Designing a minibinder against an F5/8 type C domain-containing protein

The target is an F5/8 type C domain-containing protein from the Dictyosteliales, possibly just one domain of it. Its site is a set of largely hydrophobic strands bordered by loops.

Target sequence: MSTIPAGSIPCLANALLNLRSSTDYNADHGVKNSILNFSNSKETGRFDGSESWSSSILDKNQFIVAGSDSIKTFIAISTQGRGDHDQWVTSYKLRYSLDNVNWVEYNNGQVYNANTDRNSIVTLNLNPPIKARSIAIHPQSYHNHISLRWELHALPYSSNPNPSVQMGEVSIGDRTLNSGTGNRNVTRHVSFSHQFATVPMVSIGCKKVDAHTDAGQMRWQGVAQNITPNGFDLLFTTWGDNNVYDLTFDYVAIAFQ

Starting binder: MKEIVINLSFNDDGEEQSRTVTVTLDDDGFFKVEGKGLDKIKDPRNREALQYLKNLAMQRLSQ

A model of the two together, with the target as the first chain:
Amino acid sequence: MSTIPAGSIPCLANALLNLRSSTDYNADHGVKNSILNFSNSKETGRFDGSESWSSSILDKNQFIVAGSDSIKTFIAISTQGRGDHDQWVTSYKLRYSLDNVNWVEYNNGQVYNANTDRNSIVTLNLNPPIKARSIAIHPQSYHNHISLRWELHALPYSSNPNPSVQMGEVSIGDRTLNSGTGNRNVTRHVSFSHQFATVPMVSIGCKKVDAHTDAGQMRWQGVAQNITPNGFDLLFTTWGDNNVYDLTFDYVAIAFQ
Amino acid sequence: MKEIVINLSFNDDGEEQSRTVTVTLDDDGFFKVEGKGLDKIKDPRNREALQYLKNLAMQRLSQ
């Protein structure tokens, strides 16, 4: 199985995330017992609770949420069964949230194989990593009961906590595409105000279309090309009988180190 | 249903590439992120940039 990534921080073991569950079998099966390697009598010898979290309902709608007020970059997740009984989650999917209200299915709801015994630790590297305030684990199958111990591994602090970001807009700026027919294009160069350290990813969105067509079909396109740390070219394209008075795109350029 | 389409250009493994990514927010408050070939992006810096943009789109759709 995959090893725990070097230099990462185990968030649950370090109490960096608050836990809540959909249901608990009872108070002795709560999320406080879901920390990886949790066992009875380990510290104080004081309790007779479950050596895991366990749900009270056995369906695909059960979950544990781990979250905080800060955004973390999670790079791996480890899962483990219940230590004191033959119960474990055999597969799960993940969801994550930036605002603790709206949730995203990780990798479009991909289901991942999990555990096959009580105590073996199964680690999944998250590719891509999850940047989020909260992650939820959603068991999809189980052996005997939904029972789980787990850990979330995050970067200790982002080695690139903030990307380099530059934004702006680019327009044709004249009537170059306001004549002729068929395939026509023009390129406009965008120079970044500061050189990026690495070649950025460029996202564009349409801001303004001012065009005419007698045939009734709007035909325009913008594509960012020739991206360097210093700038890029926007290719403006139209075709058919379209006459473009103006076409403007917003852009966001983002680079991580 | 609400959605944002992100049109991306970037360099990956020495080649200039593009992708269209659709972020959808359904009525139950769940996001879905779709696009062809997103799993084939190799450079971790490009994967980080894509994740950052997905998060911005989700934030926008939540407003």

The 63-residue binder pairs its first strand with the backbone of target V202 and I204 and lays a helix over target M201, I254 and F256. Every residue numbered above 63 belongs to the target. All structures and effects on binding here are computed rather than measured. Each round makes replacements in the incumbent, the best design so far.

In round 1, when you put S9E and R45K into the binder, predicted affinity falls sharply. S9 hydrogen-bonds to the backbone of target V202 and A224, while R45 rests on target T198, F256 and Q257. The variant cannot be placed reliably, so the damage cannot be traced to either replacement.

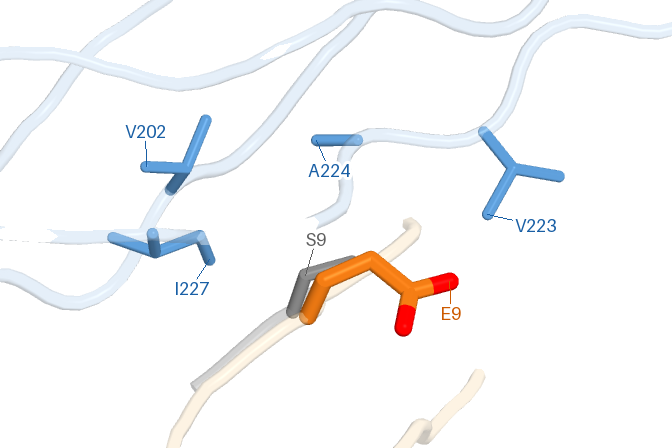
S9E overlaid on the incumbent's pose near target V202 and A224, with the old side chain gray, the new orange and target residues blue. Throughout, dashed lines are the polar contacts of just the one model drawn; only those that persist from model to model count as bonds in the text.

In round 2, the F10V and G29Y variant is predicted to reduce affinity. F10 lies against target M201, and G29 grazes target N102 and W103. A short valine may lose the methionine contact, but there is no dependable model of the variant to check.

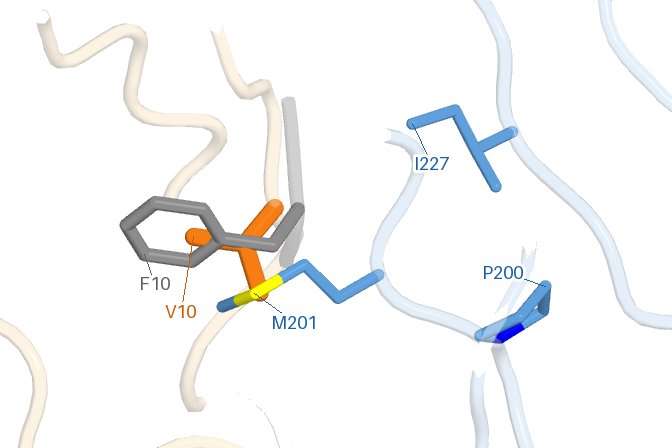
F10V overlaid on the incumbent's pose near target P200, M201 and I227.

A note on round 3, E16D with F31L: modelled binding goes far down. E16 hydrogen-bonds to the backbone of target N226 and I227, and F31 sits against target N102 and V104. Both side chains shrink, so lost reach is plausible, although the new arrangement is uncertain.

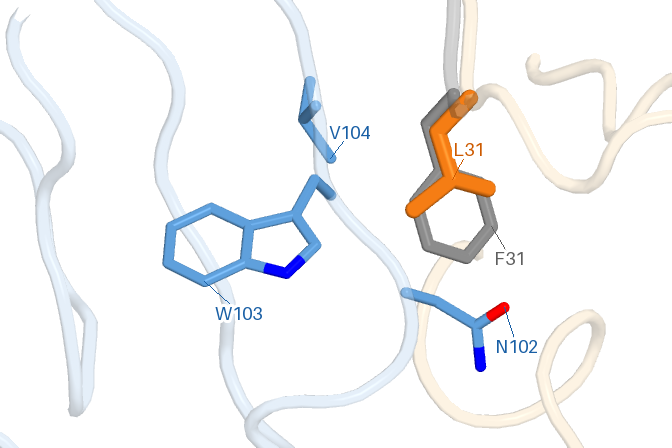
F31L overlaid on the incumbent's pose near target N102, W103 and V104.

Let's talk about round 4, K32D. It hurts predicted binding. Neither side chain at this third-strand position holds on to the target, yet the binder shifts: F31 leaves target N102 and V104, and R45 leaves target F256. Aspartate suits strands poorly, which may explain the indirect effect.

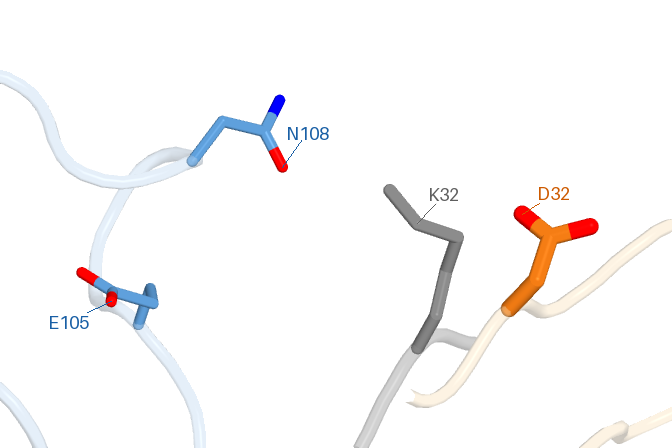
K32D with target E105 and N108.

With S9Y and E48N in place in round 5, the binder is expected to bind better. Y9 keeps the backbone bond to target V202, extends its packing beyond A224 to I204 and V223, and hydrogen-bonds to the G222 backbone. On the helix, N48 gives up a salt bridge to target K131 but still touches F256. The ring's hydrophobic coverage is a plausible cause, though not isolated here. Both replacements enter the incumbent.

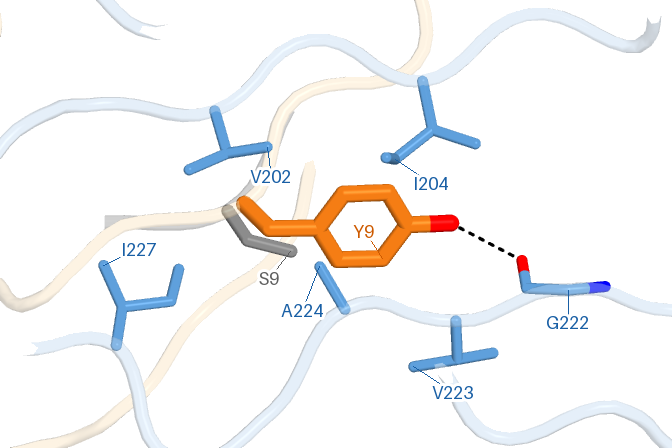
S9Y with target V202, I204, G222, V223 and A224.

When you put I6Y and L53Q into the binder in round 6, computed affinity drops steeply. I6 only brushes target S203, whereas L53, on the helix, meets target I254. An amide may suit that greasy spot poorly, or tyrosine may crowd the first strand; no reliable structure emerges to decide.

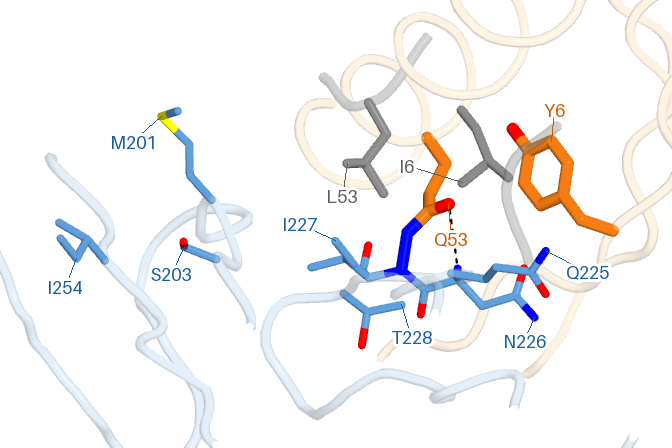
L53Q and I6Y with target M201, S203 and I254.

In round 7, the L53F variant enhances predicted affinity. Leucine reaches only target I254, while phenylalanine also covers M201, S203 and V252. The larger ring apparently fills this mostly hydrophobic surface better, and it is carried forward.

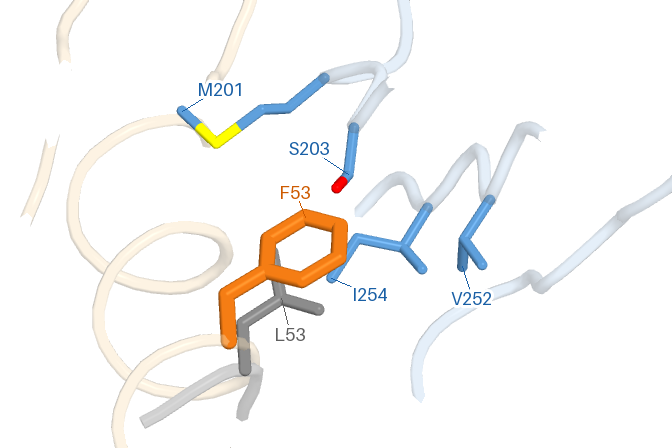
L53F with target M201, S203, V252 and I254.

Round 8 brings N7H and A49V: modelled binding goes down heavily. Position 7 loses its backbone bond to target I204. V49 adds target A255 to alanine's contacts with M201, I254 and F256, but the binder shifts, pulling N11 from target I227 and R45 from F256 and Q257. Valine may wedge the helix outward, or histidine may disturb the strand pairing.

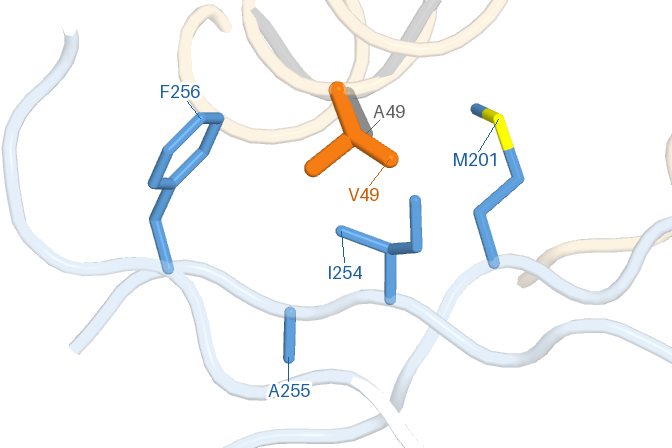
A49V near target M201, I254, A255 and F256, with the incumbent overlaid on the variant's pose.

Consider round 9, N48E. It leaves predicted binding about the same. Both side chains lean on target F256, and no salt bridge appears. The incumbent keeps N48, and the tie points to Y9 as the source of the gain in round 5.

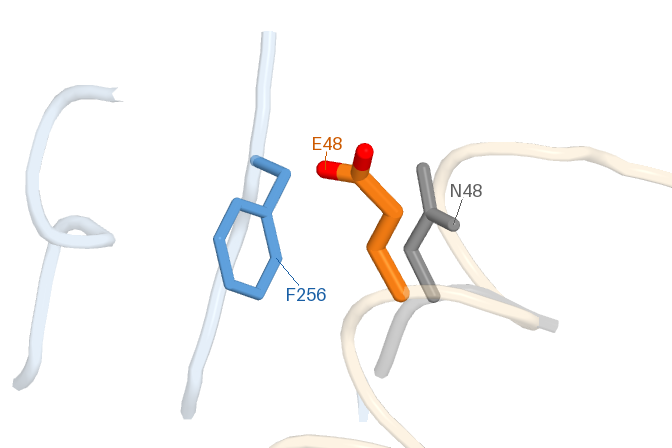
N48E beside target F256.

With Y9G and Q51V in round 10, the binder is expected to bind worse. Glycine retains the backbone bond to target V202 but loses the packing against I204, V223 and A224. Position 51 loses a faint touch on target Y96, and N11 its bond to target I227. This fits a useful role for the ring, without isolating it.

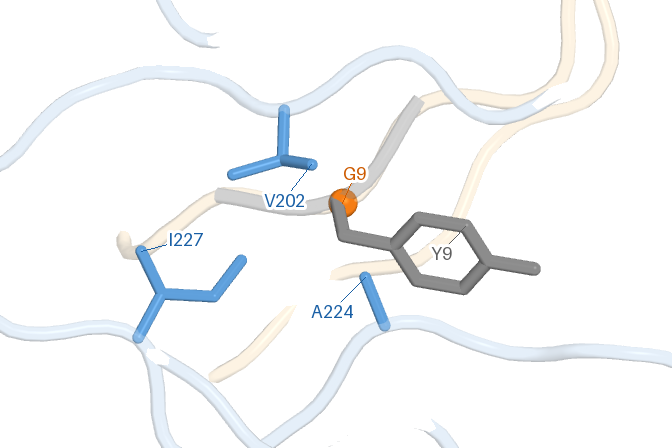
Y9G near target V202, A224 and I227, with the incumbent overlaid on the variant's pose.

When you introduce I6L and D26K in round 11, predicted affinity rises. Position 6 still just skims target S203, and position 26, on the second strand, has no lasting contact before or after. The contacts do not explain the gain. Both replacements join the incumbent.

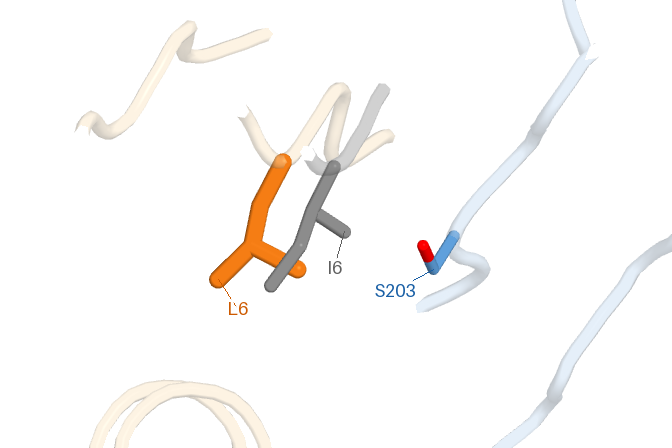
I6L beside target S203.

In round 12, the N48E and N55Q variant is computed to be roughly neutral for affinity. The binder shifts, E48 forms a salt bridge with target R133, and position 55 trades packing against target D99 for a glancing contact with S70. The incumbent stands.

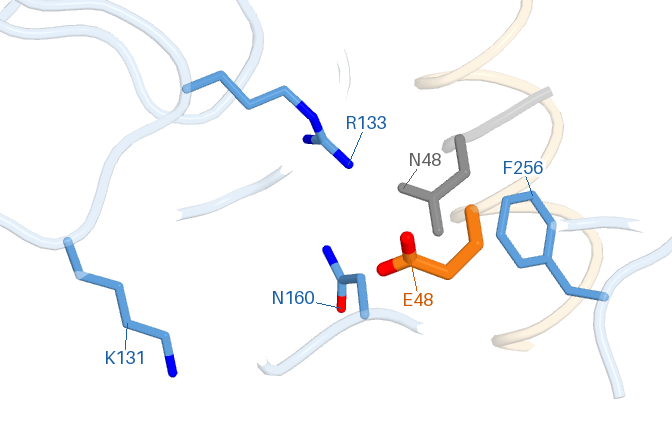
N48E with target K131, R133, N160 and F256.

A note on round 13, N48E with K54S: predicted binding goes down. Position 48 stays on target F256, and helix position 54 has no steady partner either way. K26 and F31 even gain contacts around target E105, so the interface offers no clear explanation. Since N48E alone was neutral earlier, one possibility is that serine weakens the helix.

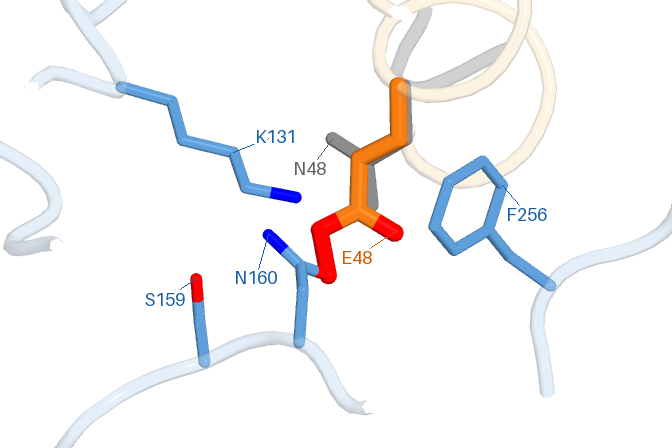
N48E with target K131, S159, N160 and F256.

Let's turn to round 14, F10K. It greatly hurts modelled binding. Lysine touches target V199 and P200 as well as M201, but neighboring N11 loses its contact with V199 and its hydrogen bond to I227, now merely resting against that residue. A charge probably fits this nonpolar patch much less well than a ring.

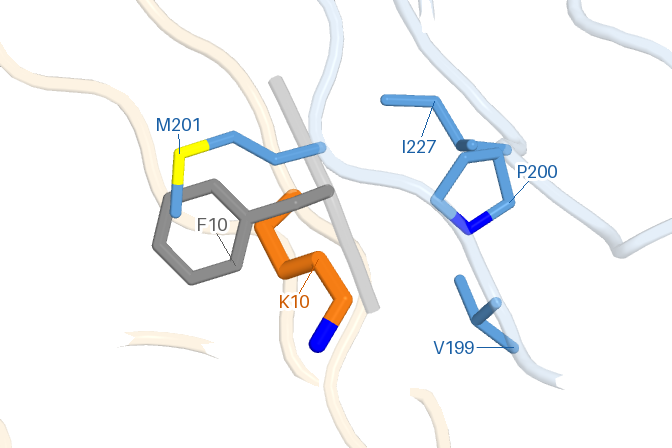
F10K with target V199, P200, M201 and I227.

With N48M and F53R in round 15, the binder is expected to bind about as well. M48 stays on target F256. R53 gives up target M201 and V252 but keeps I254 and hydrogen-bonds to S203. Along the helix, A49 gains target I254 and Y52 gains V165, while N46 loses M201. Arginine's long stem and polar tip may stand in for the ring, or methionine may offset a loss. Neither is kept.

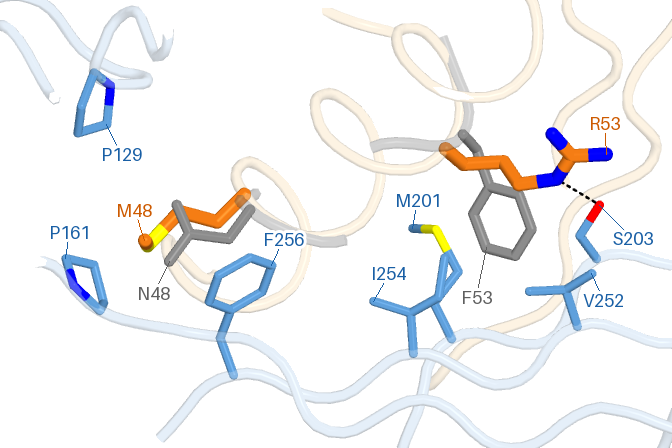
F53R and N48M with target M201, S203, V252, I254 and F256.

When you put in F30Y and Q59T in round 16, predicted affinity holds. Y30 keeps target W103 and adds packing and a hydrogen bond with R95. T59 brushes target D99 and N102, where glutamine had no stable contact. These peripheral gains may be offset by lost contact with water, and the incumbent stays.

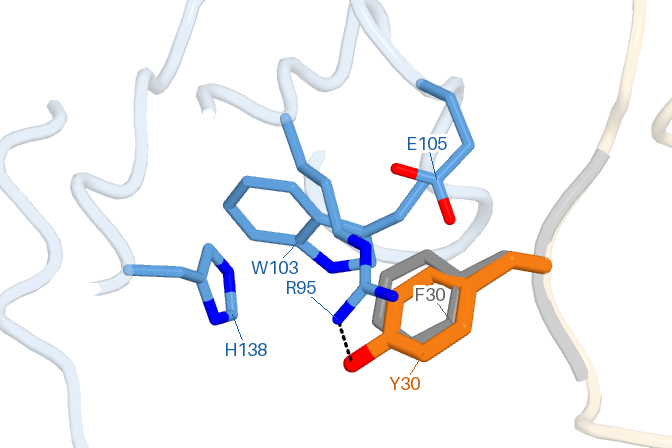
F30Y with target R95, W103, E105 and H138.

In round 17, N48E alone is neutral for predicted affinity. Glutamate keeps the contact with target F256 and forms a salt bridge with K131, perhaps too exposed to add much. N48 remains.

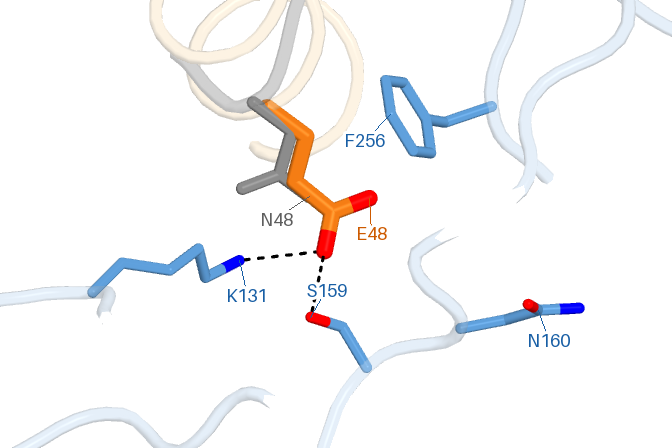
N48E near target K131, S159, N160 and F256.

The best design is the incumbent from round 11. It carries I6L, S9Y, D26K, E48N and L53F, and is predicted to bind far better than the start.

Final binder: MKEIVLNLYFNDDGEEQSRTVTVTLKDDGFFKVEGKGLDKIKDPRNRNALQYFKNLAMQRLSQ

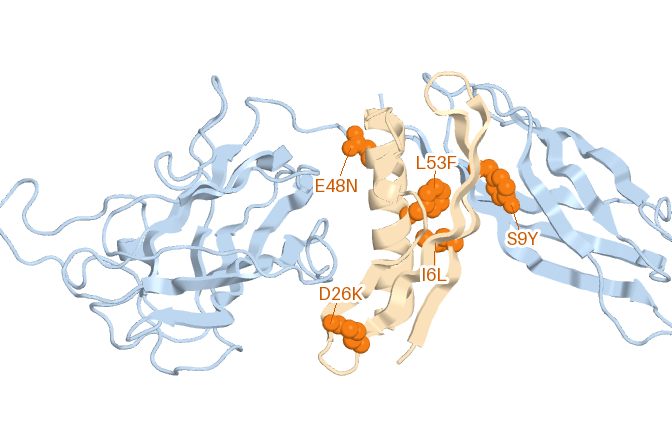
The final complex, with the target pale blue, the binder pale orange and side chains that differ from the start as orange spheres.

The predictions favor a binder whose first strand pairs with target I204 and V202 through positions 7 and 9, with tyrosine at 9 covering I204, V223 and A224, and phenylalanine at 10 against M201. On the helix, R45, a small A49, Y52 and a large residue at 53 cover the surface around target M201, I254 and F256. Phenylalanine beats leucine at 53, although arginine is tolerated alongside M48. L6 and K26 are favored as a pair, for unclear reasons.

Salt bridges from position 48 bring no clear predicted benefit. The predictions disfavor lysine at 10 and aspartate at 32. Less certainly, because these were tried only in pairs, they also warn against glycine or glutamate at 9, valine at 10 or 49, histidine at 7, glutamine at 53, serine at 54 and shorter side chains at 16 and 31.